# Substitutions in a nanobody directed at a DUF2969 protein

The target was a DUF2969 domain-containing protein from *Vagococcus elongatus*.

Target sequence: MNEKEQAKVNKMSKNKNTNKNTEIEVKEFEINKEGKLIPCYELKVGKKIIGTLEETEPKKISVIMDGETAMVVKTVEEGIEAVIRQWNLFQ

Starting nanobody, numbered sequentially along the chain: EVQLVESGGGLVQPGGSLRLSCAASGRTLSFGTTGWYRQAPGKGRELVAGINEILSDIGYADSVKGRFTISRDNAKNTLYLQMNSLRPEDTAVYYCAFRSKISANYEPELFEYWGQGTLVTVSS

Predicted structure:
Amino acid sequence: MNEKEQAKVNKMSKNKNTNKNTEIEVKEFEINKEGKLIPCYELKVGKKIIGTLEETEPKKISVIMDGETAMVVKTVEEGIEAVIRQWNLFQ
Amino acid sequence: EVQLVESGGGLVQPGGSLRLSCAASGRTLSFGTTGWYRQAPGKGRELVAGINEILSDIGYADSVKGRFTISRDNAKNTLYLQMNSLRPEDTAVYYCAFRSKISANYEPELFEYWGQGTLVTVSS
Repeated sequence: MNEKEQAKVNKMSKNKNTNKNTEIEVKEFEINKEGKLIPCYELKVGKKIIGTLEETEPKKISVIMDGETAMVVKTVEEGIEAVIRQWNLFQ
Repeated sequence: EVQLVESGGGLVQPGGSLRLSCAASGRTLSFGTTGWYRQAPGKGRELVAGINEILSDIGYADSVKGRFTISRDNAKNTLYLQMNSLRPEDTAVYYCAFRSKISANYEPELFEYWGQGTLVTVSS
């Protein structure tokens, strides 16, 4: 288990909130940018889109929230966690 | 296309061990929720163990706690179930399942994708 996986486990055990059971839908799709197929991931809570990820290159995933690139991460899992963390903080 | 392929079932004596594997293709298991389920003859599918690593959540049925361990190898996109101290009542077809929602709700009715099942028989 790498440091990121251990850090996620520690974070979740420390951040136990009442009534914060969230089901996040992840939809995978591709978009065509200049002839290149880009893997994308849309995250939703209910009908609300809470973030989108675009894997523009290996280990280069743009995390898009509120229509802006908020950060770039190295794995899709890291991006999913970042979107969920941001959503939880501003609820 | 999502495919889940279970392996590792077989005949084992009470007190024995088996390790089940579920190899996935078409989807990355860590982007959703996975679990192991079992079905004995004439019964519905019941949860054995579910896991969602992004939420740091693992759920076990009471009947298997301390004996079974669910785990995942994300590099191989494979889900595992280590079954120790097996009992005759563990006899069932074991299924791997995946749903594309990140959730700690492991109710079998919510899962979209299922493997073909692997038979585990615990008998003298």

All structures and binding outcomes described here are computational predictions, and none comes from an assay.

## Variant 1: F31P+K101S

Relative to the starting design, F31P+K101S was predicted to benefit binding. In CDR1, Phe31 had rested against the target's Val76, Glu77 and Ile80. The compact Pro31 kept Ile80 and reached Val26, bridging a target helix and strand. In CDR3, Lys101 had lain against target Glu25, whereas Ser101 only grazed Glu23, Ile24 and Glu25.

The binder repositioned, bringing its Ile54 against target Glu77 and loosening the packing of its Ser103 against target Glu23. Neither substitution could be credited alone, and the pair became the baseline.

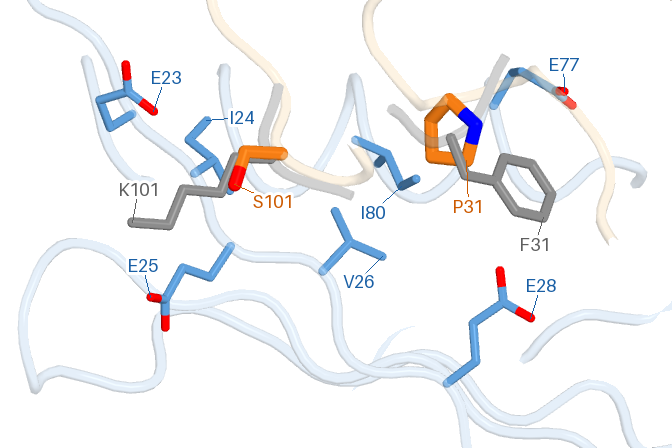
F31P+K101S near target Glu23 to Val26, Glu28, Glu77 and Ile80, with old side chains gray, new ones orange and target residues blue. Here and below, any dashes link polar atoms that lie close in one sampled model; some don't hold up in repeat predictions, and the text doesn't count them.

## Variant 2: D57Y

D57Y was expected to weaken the complex greatly. Asp57 in CDR2 had formed a salt bridge with Lys20 in a target loop. The uncharged Tyr57 lay against target Met12 instead, and the binder moved. The new nonpolar contact apparently could not make up for the lost charge pair.

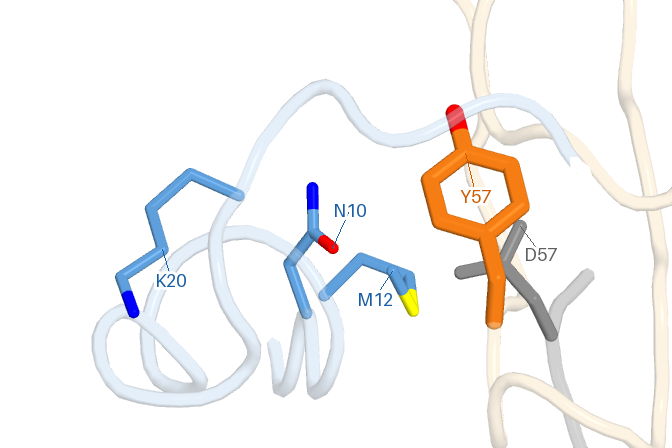
D57Y with target Asn10, Met12 and Lys20.

## Variant 3: S30K

With S30K, modelled binding appeared diminished. Ser30 in CDR1 had donated a hydrogen bond to Glu77 on the target helix. Lys30 touched that glutamate but formed neither a hydrogen bond nor a salt bridge, and the binder's Pro31 lost target Val26. A short hydroxyl probably fitted better than a long chain, despite the complementary charge.

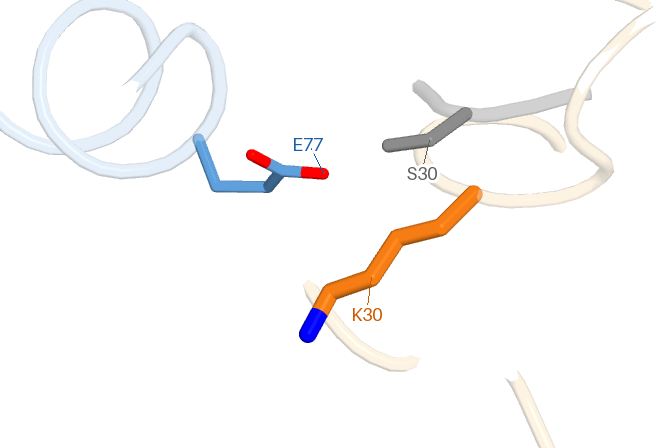
S30K with target Glu77.

## Variant 4: I54V

Introducing I54V was predicted to weaken binding. Ile54 in CDR2 had leaned against target Glu77. Valine, one carbon smaller, only brushed Ile80, Glu81 and Ile84 of the same helix, and the binder's Pro31 again lost target Val26. Valine was probably too short to fill the space.

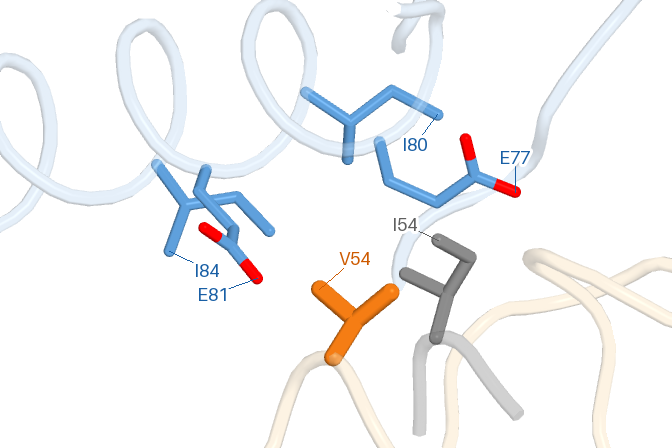
I54V with target Glu77, Ile80, Glu81 and Ile84.

## Variant 5: I54E

The prediction for I54E was a large loss. Glu54 contacted target Ile80 rather than Glu77, while the binder's Pro31 picked up target Tyr41. The likely cost was a carboxylate placed against a hydrophobic residue and close to the target's acidic Glu77 and Glu81.

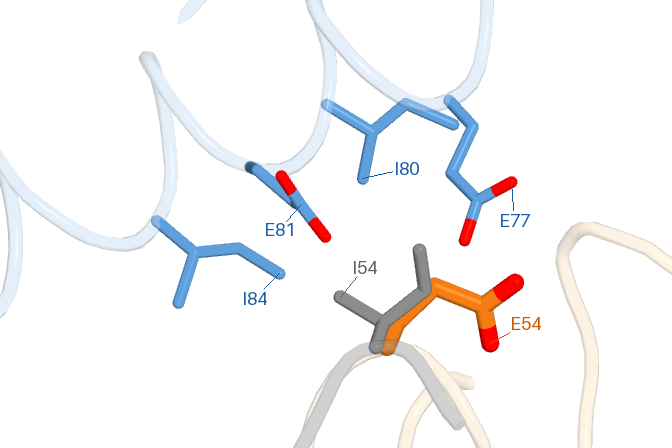
I54E with target Glu77, Ile80, Glu81 and Ile84.

## Variant 6: L55I

Compared with the baseline, L55I was predicted to favor binding. Leu55 in CDR2 had touched Thr22 in a target loop. After the binder reoriented, both Ile55 and its CDR3 residue Ile102 met target Phe90. Leucine and isoleucine differ only in branching, so shape presumably allowed this new hydrophobic cluster. L55I joined the baseline.

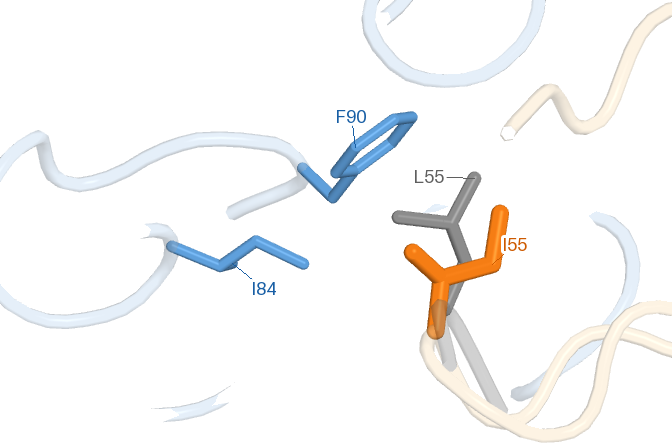
L55I with target Ile84 and Phe90, the old binder laid onto the new pose.

## Variant 7: N105Q

N105Q was expected to leave the complex about as stable as before. Asn105 in CDR3 had made only glancing contact with target Lys20 and Glu23, whereas the longer Gln105 hydrogen-bonded to target Asn21. As the binder moved, the hydrogen bond to Glu23 passed from its Ser103 to its Ser101. These changes brought no evident net gain, and Asn105 was kept.

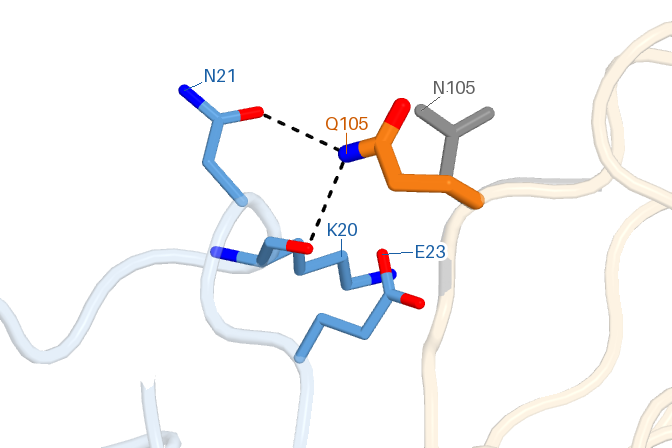
N105Q with target Lys20, Asn21 and Glu23.

## Variant 8: I55T+R99H

With I55T+R99H, predicted binding appeared sharply diminished. No reliable bound arrangement emerged, so the new contacts were unknown. Threonine offered less nonpolar surface than Ile55 had presented to target Phe90. Histidine, shorter and mostly uncharged, was a poor substitute for CDR3's Arg99 in its salt bridge with target Glu23. Either substitution could have been responsible.

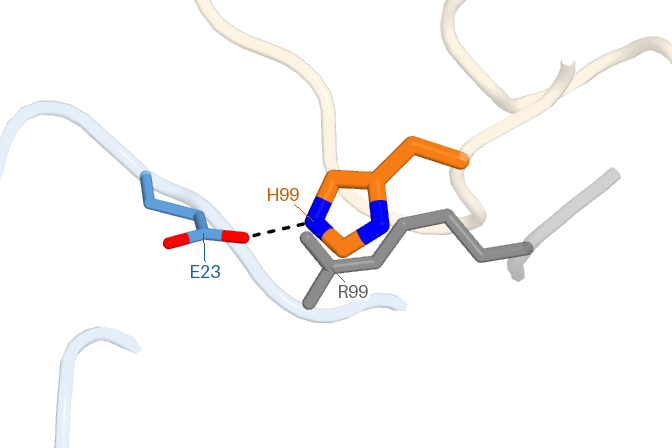
R99H with target Glu23.

## Variant 9: I102W

Introducing I102W was predicted to weaken binding severely. The binder's Ile102 had shared a backbone hydrogen bond with target Ile24, and it nestled among the target's Ile24, Val26, Ile80 and Phe90. The tryptophan variant could not be placed with confidence, plausibly because the indole ring was too bulky for this hydrophobic site.

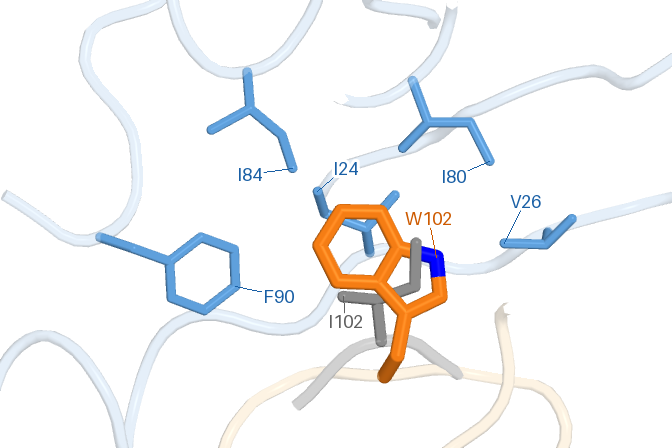
I102W, laid onto the earlier design's pose, with target Ile24, Val26, Ile80, Ile84 and Phe90.

## Variant 10: S56R

The computed outcome for S56R was essentially no change. Neither serine nor arginine at this CDR2 position held a persistent contact with the target, although the binder shifted. The added charge seemed to find no partner, and Ser56 stayed.

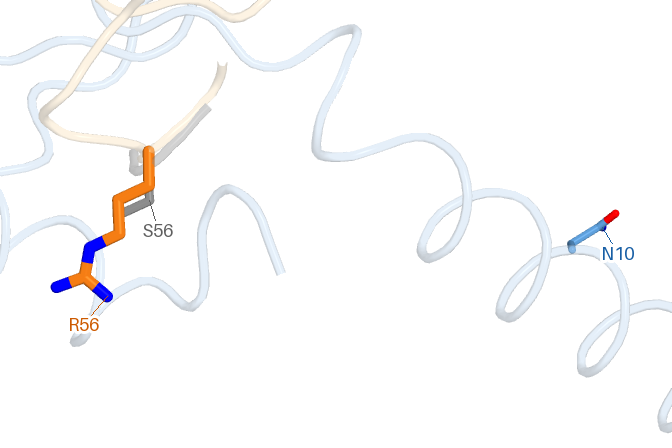
S56R with target Asn10.

## Variant 11: S101Y+I102W

Against the baseline, S101Y+I102W was predicted to be highly detrimental. The binder's Ser101 had only skimmed target Glu23 to Glu25, while Ile102 had occupied the hydrophobic site. With both replaced by aromatics, the complex could not be modelled reliably. I102W alone had done the same, so the variant showed only that Tyr101 did not rescue it.

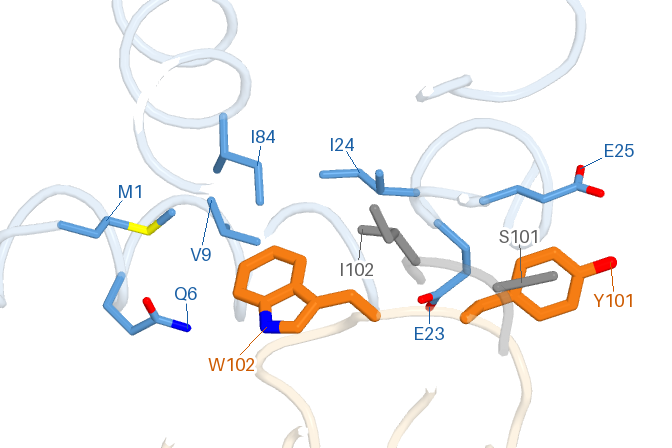
S101Y+I102W with target Met1, Gln6, Val9, Glu23 to Glu25 and Ile84.

## Variant 12: R27Y+S101G

R27Y+S101G was expected to destabilize the complex markedly. Arg27 in CDR1 had formed a salt bridge with Glu28 on the target strand, but Tyr27 found no lasting partner. Gly101, like the serine before it, touched the target only lightly. The binder moved, its Ile55 and Ile102 both left target Phe90, and Ile102 also left target Ile80. The lost charge pair, a more flexible CDR3, or both may explain the result.

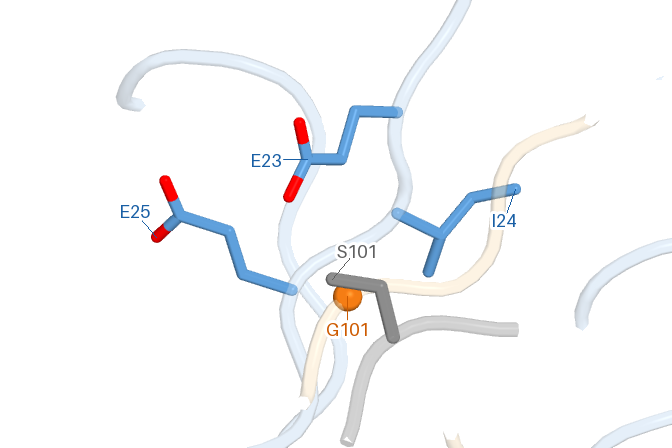
S101G with target Glu23, Ile24 and Glu25.

## Variant 13: N105D

With N105D, modelled binding appeared largely unaffected. Asp105 gave up the asparagine's faint contacts with target Lys20 and Glu23. The binder shifted, and its Ser101 again replaced Ser103 as the hydrogen-bond donor to Glu23. Together with N105Q, this suggested a tolerant position, and the baseline was unchanged.

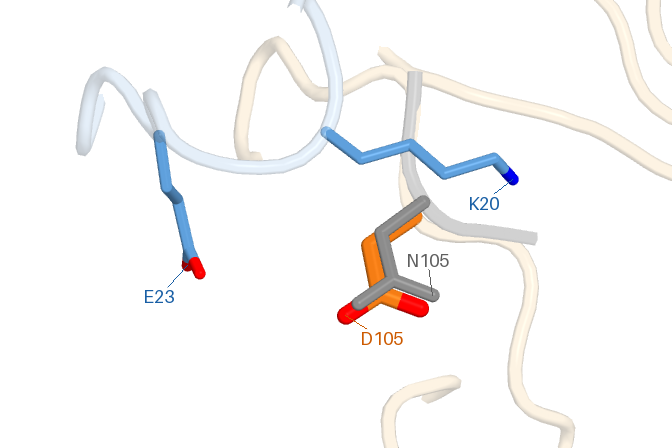
N105D with target Lys20 and Glu23.

## Variant 14: G32L

Introducing G32L was predicted to improve binding. Gly32 in CDR1 had made no steady contact, whereas Leu32 settled against Val26 on the target strand. In the adjusted complex, the binder's Thr28 formed backbone and side-chain hydrogen bonds with target Glu28, and its Arg27 lay against the same residue.

The added nonpolar cover and hydrogen bonds probably outweighed the loss of contact between binder Ile102 and target Ile80. G32L entered the baseline.

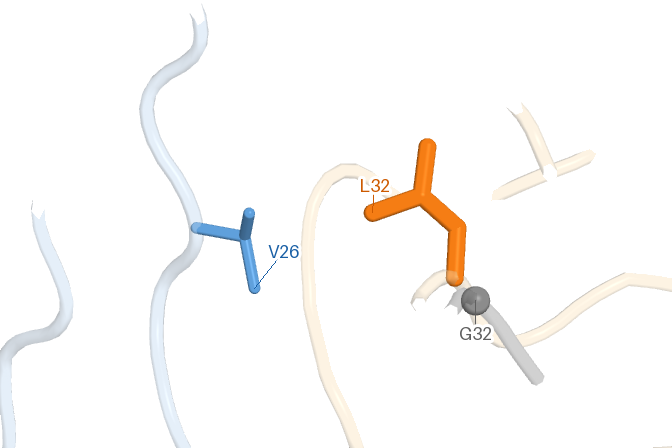
G32L with target Val26.

## Variant 15: I102N

The prediction for I102N was a heavy loss. In the baseline, the binder's Ile102 still made its backbone hydrogen bond to target Ile24 and lay against Ile24 and Val26. Asparagine yielded no trustworthy complex. It is close to isoleucine in size but polar, so this result and I102W together implied a need for both nonpolar character and moderate bulk.

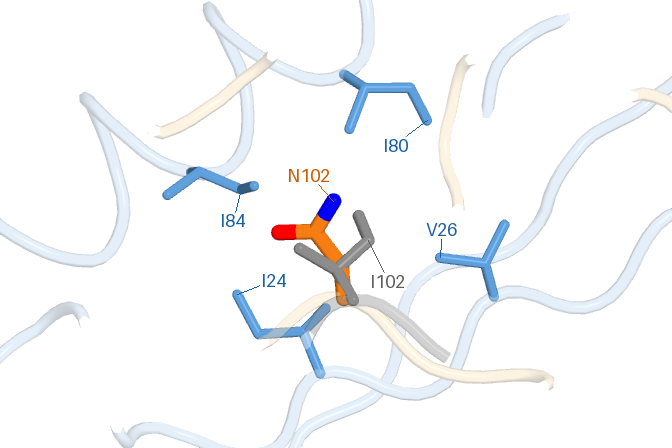
I102N with target Ile24, Val26, Ile80 and Ile84.

## Variant 16: R27L+S103D

Relative to the baseline, R27L+S103D was predicted to be very damaging. The binding geometry was too uncertain to assign contacts. Leu27 removed a positive charge beside target Glu28, and Asp103 put a negative one where the binder's serine had hydrogen-bonded to target Glu23. Both plausibly suited this acidic surface poorly, but their effects could not be separated.

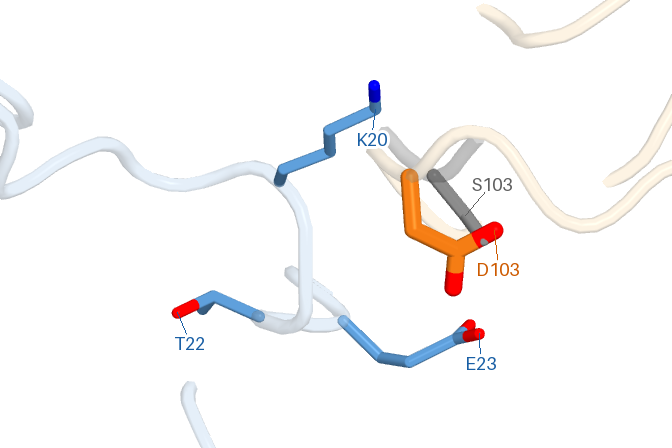
S103D, laid onto the earlier design's pose, with target Lys20, Thr22 and Glu23.

## Variant 17: R99L

R99L was expected to weaken the complex substantially. The binder's Arg99 had formed a salt bridge with target Glu23, which Leu99 scarcely reached. The binder moved and its Pro31 regained target Val26, evidently without compensating. As a single substitution, R99L gave the clearest indication that this charge pair mattered.

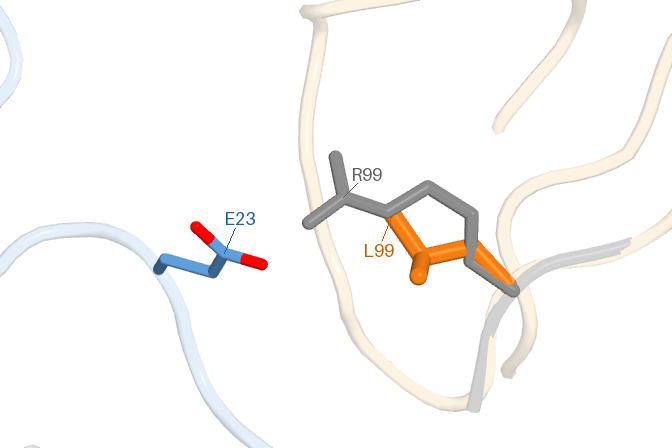
R99L with target Glu23, the old binder laid onto the new pose.

## Variant 18: I54S

With I54S, predicted binding appeared much reduced. The binder's Ile54 had covered target Glu77 and Ile80, and Ser54 kept only Ile80. In the shifted complex, binder Thr28 lay against target Tyr41 and binder Asn74 hydrogen-bonded to Glu77, but binder Glu53 also came near that like-charged residue. Lost hydrophobic bulk and charge repulsion probably both contributed.

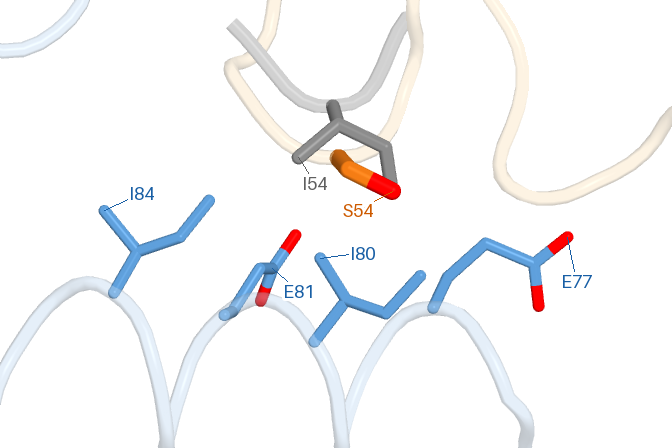
I54S with target Glu77, Ile80, Glu81 and Ile84.

## The final design

The best design was variant 14, carrying F31P+G32L+L55I+K101S. It was predicted to bind far better than the starting nanobody, and its interface was modelled with confidence.

Final sequence: EVQLVESGGGLVQPGGSLRLSCAASGRTLSPLTTGWYRQAPGKGRELVAGINEIISDIGYADSVKGRFTISRDNAKNTLYLQMNSLRPEDTAVYYCAFRSSISANYEPELFEYWGQGTLVTVSS

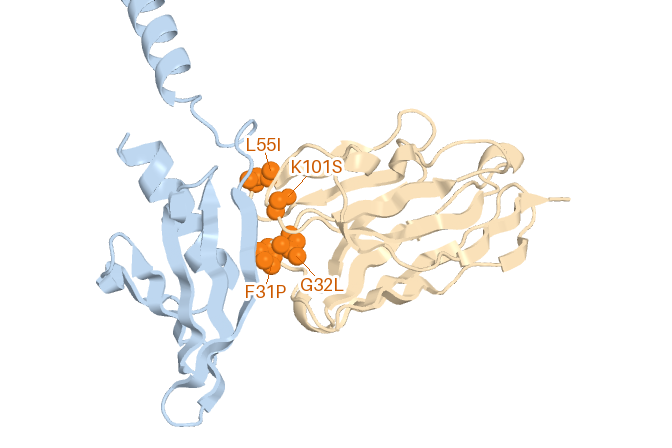
The final complex, with the target pale blue, the binder pale orange and side chains that differ from the start as orange spheres.

## What the predictions favored

The predictions favored nonpolar side chains over the target's Ile24, Val26 and Ile80. Binder Ile102 covered Ile24 and Val26, Leu32 added to Val26, and Pro31 and Ile54 met Ile80. Isoleucine outperformed every replacement tried at 54 and 102. It was also preferred to leucine at 55, although its contact with target Phe90 did not persist in the final model. Backbone hydrogen bonds from binder Ser100 and Ile102 to target Val26 and Ile24 held CDR3 along the strand.

The surrounding glutamates called for well-placed positive charges and short hydroxyls. Binder Arg99 and Ser103 engaged target Glu23, Ser30 engaged Glu77, and Thr28 bonded to Glu28 and Tyr41. Arg27, beside target Glu28, and Ser103 were replaced only in double variants, so their individual importance remained uncertain. Binder Asp57, which had paired with target Lys20, was better retained, while positions 56 and 105 tolerated the substitutions tried.

The predictions argued against a bulky aromatic or a polar residue at binder position 102, a smaller or acidic residue at 54, lysine at 30, and loss of the charge at 57 or 99.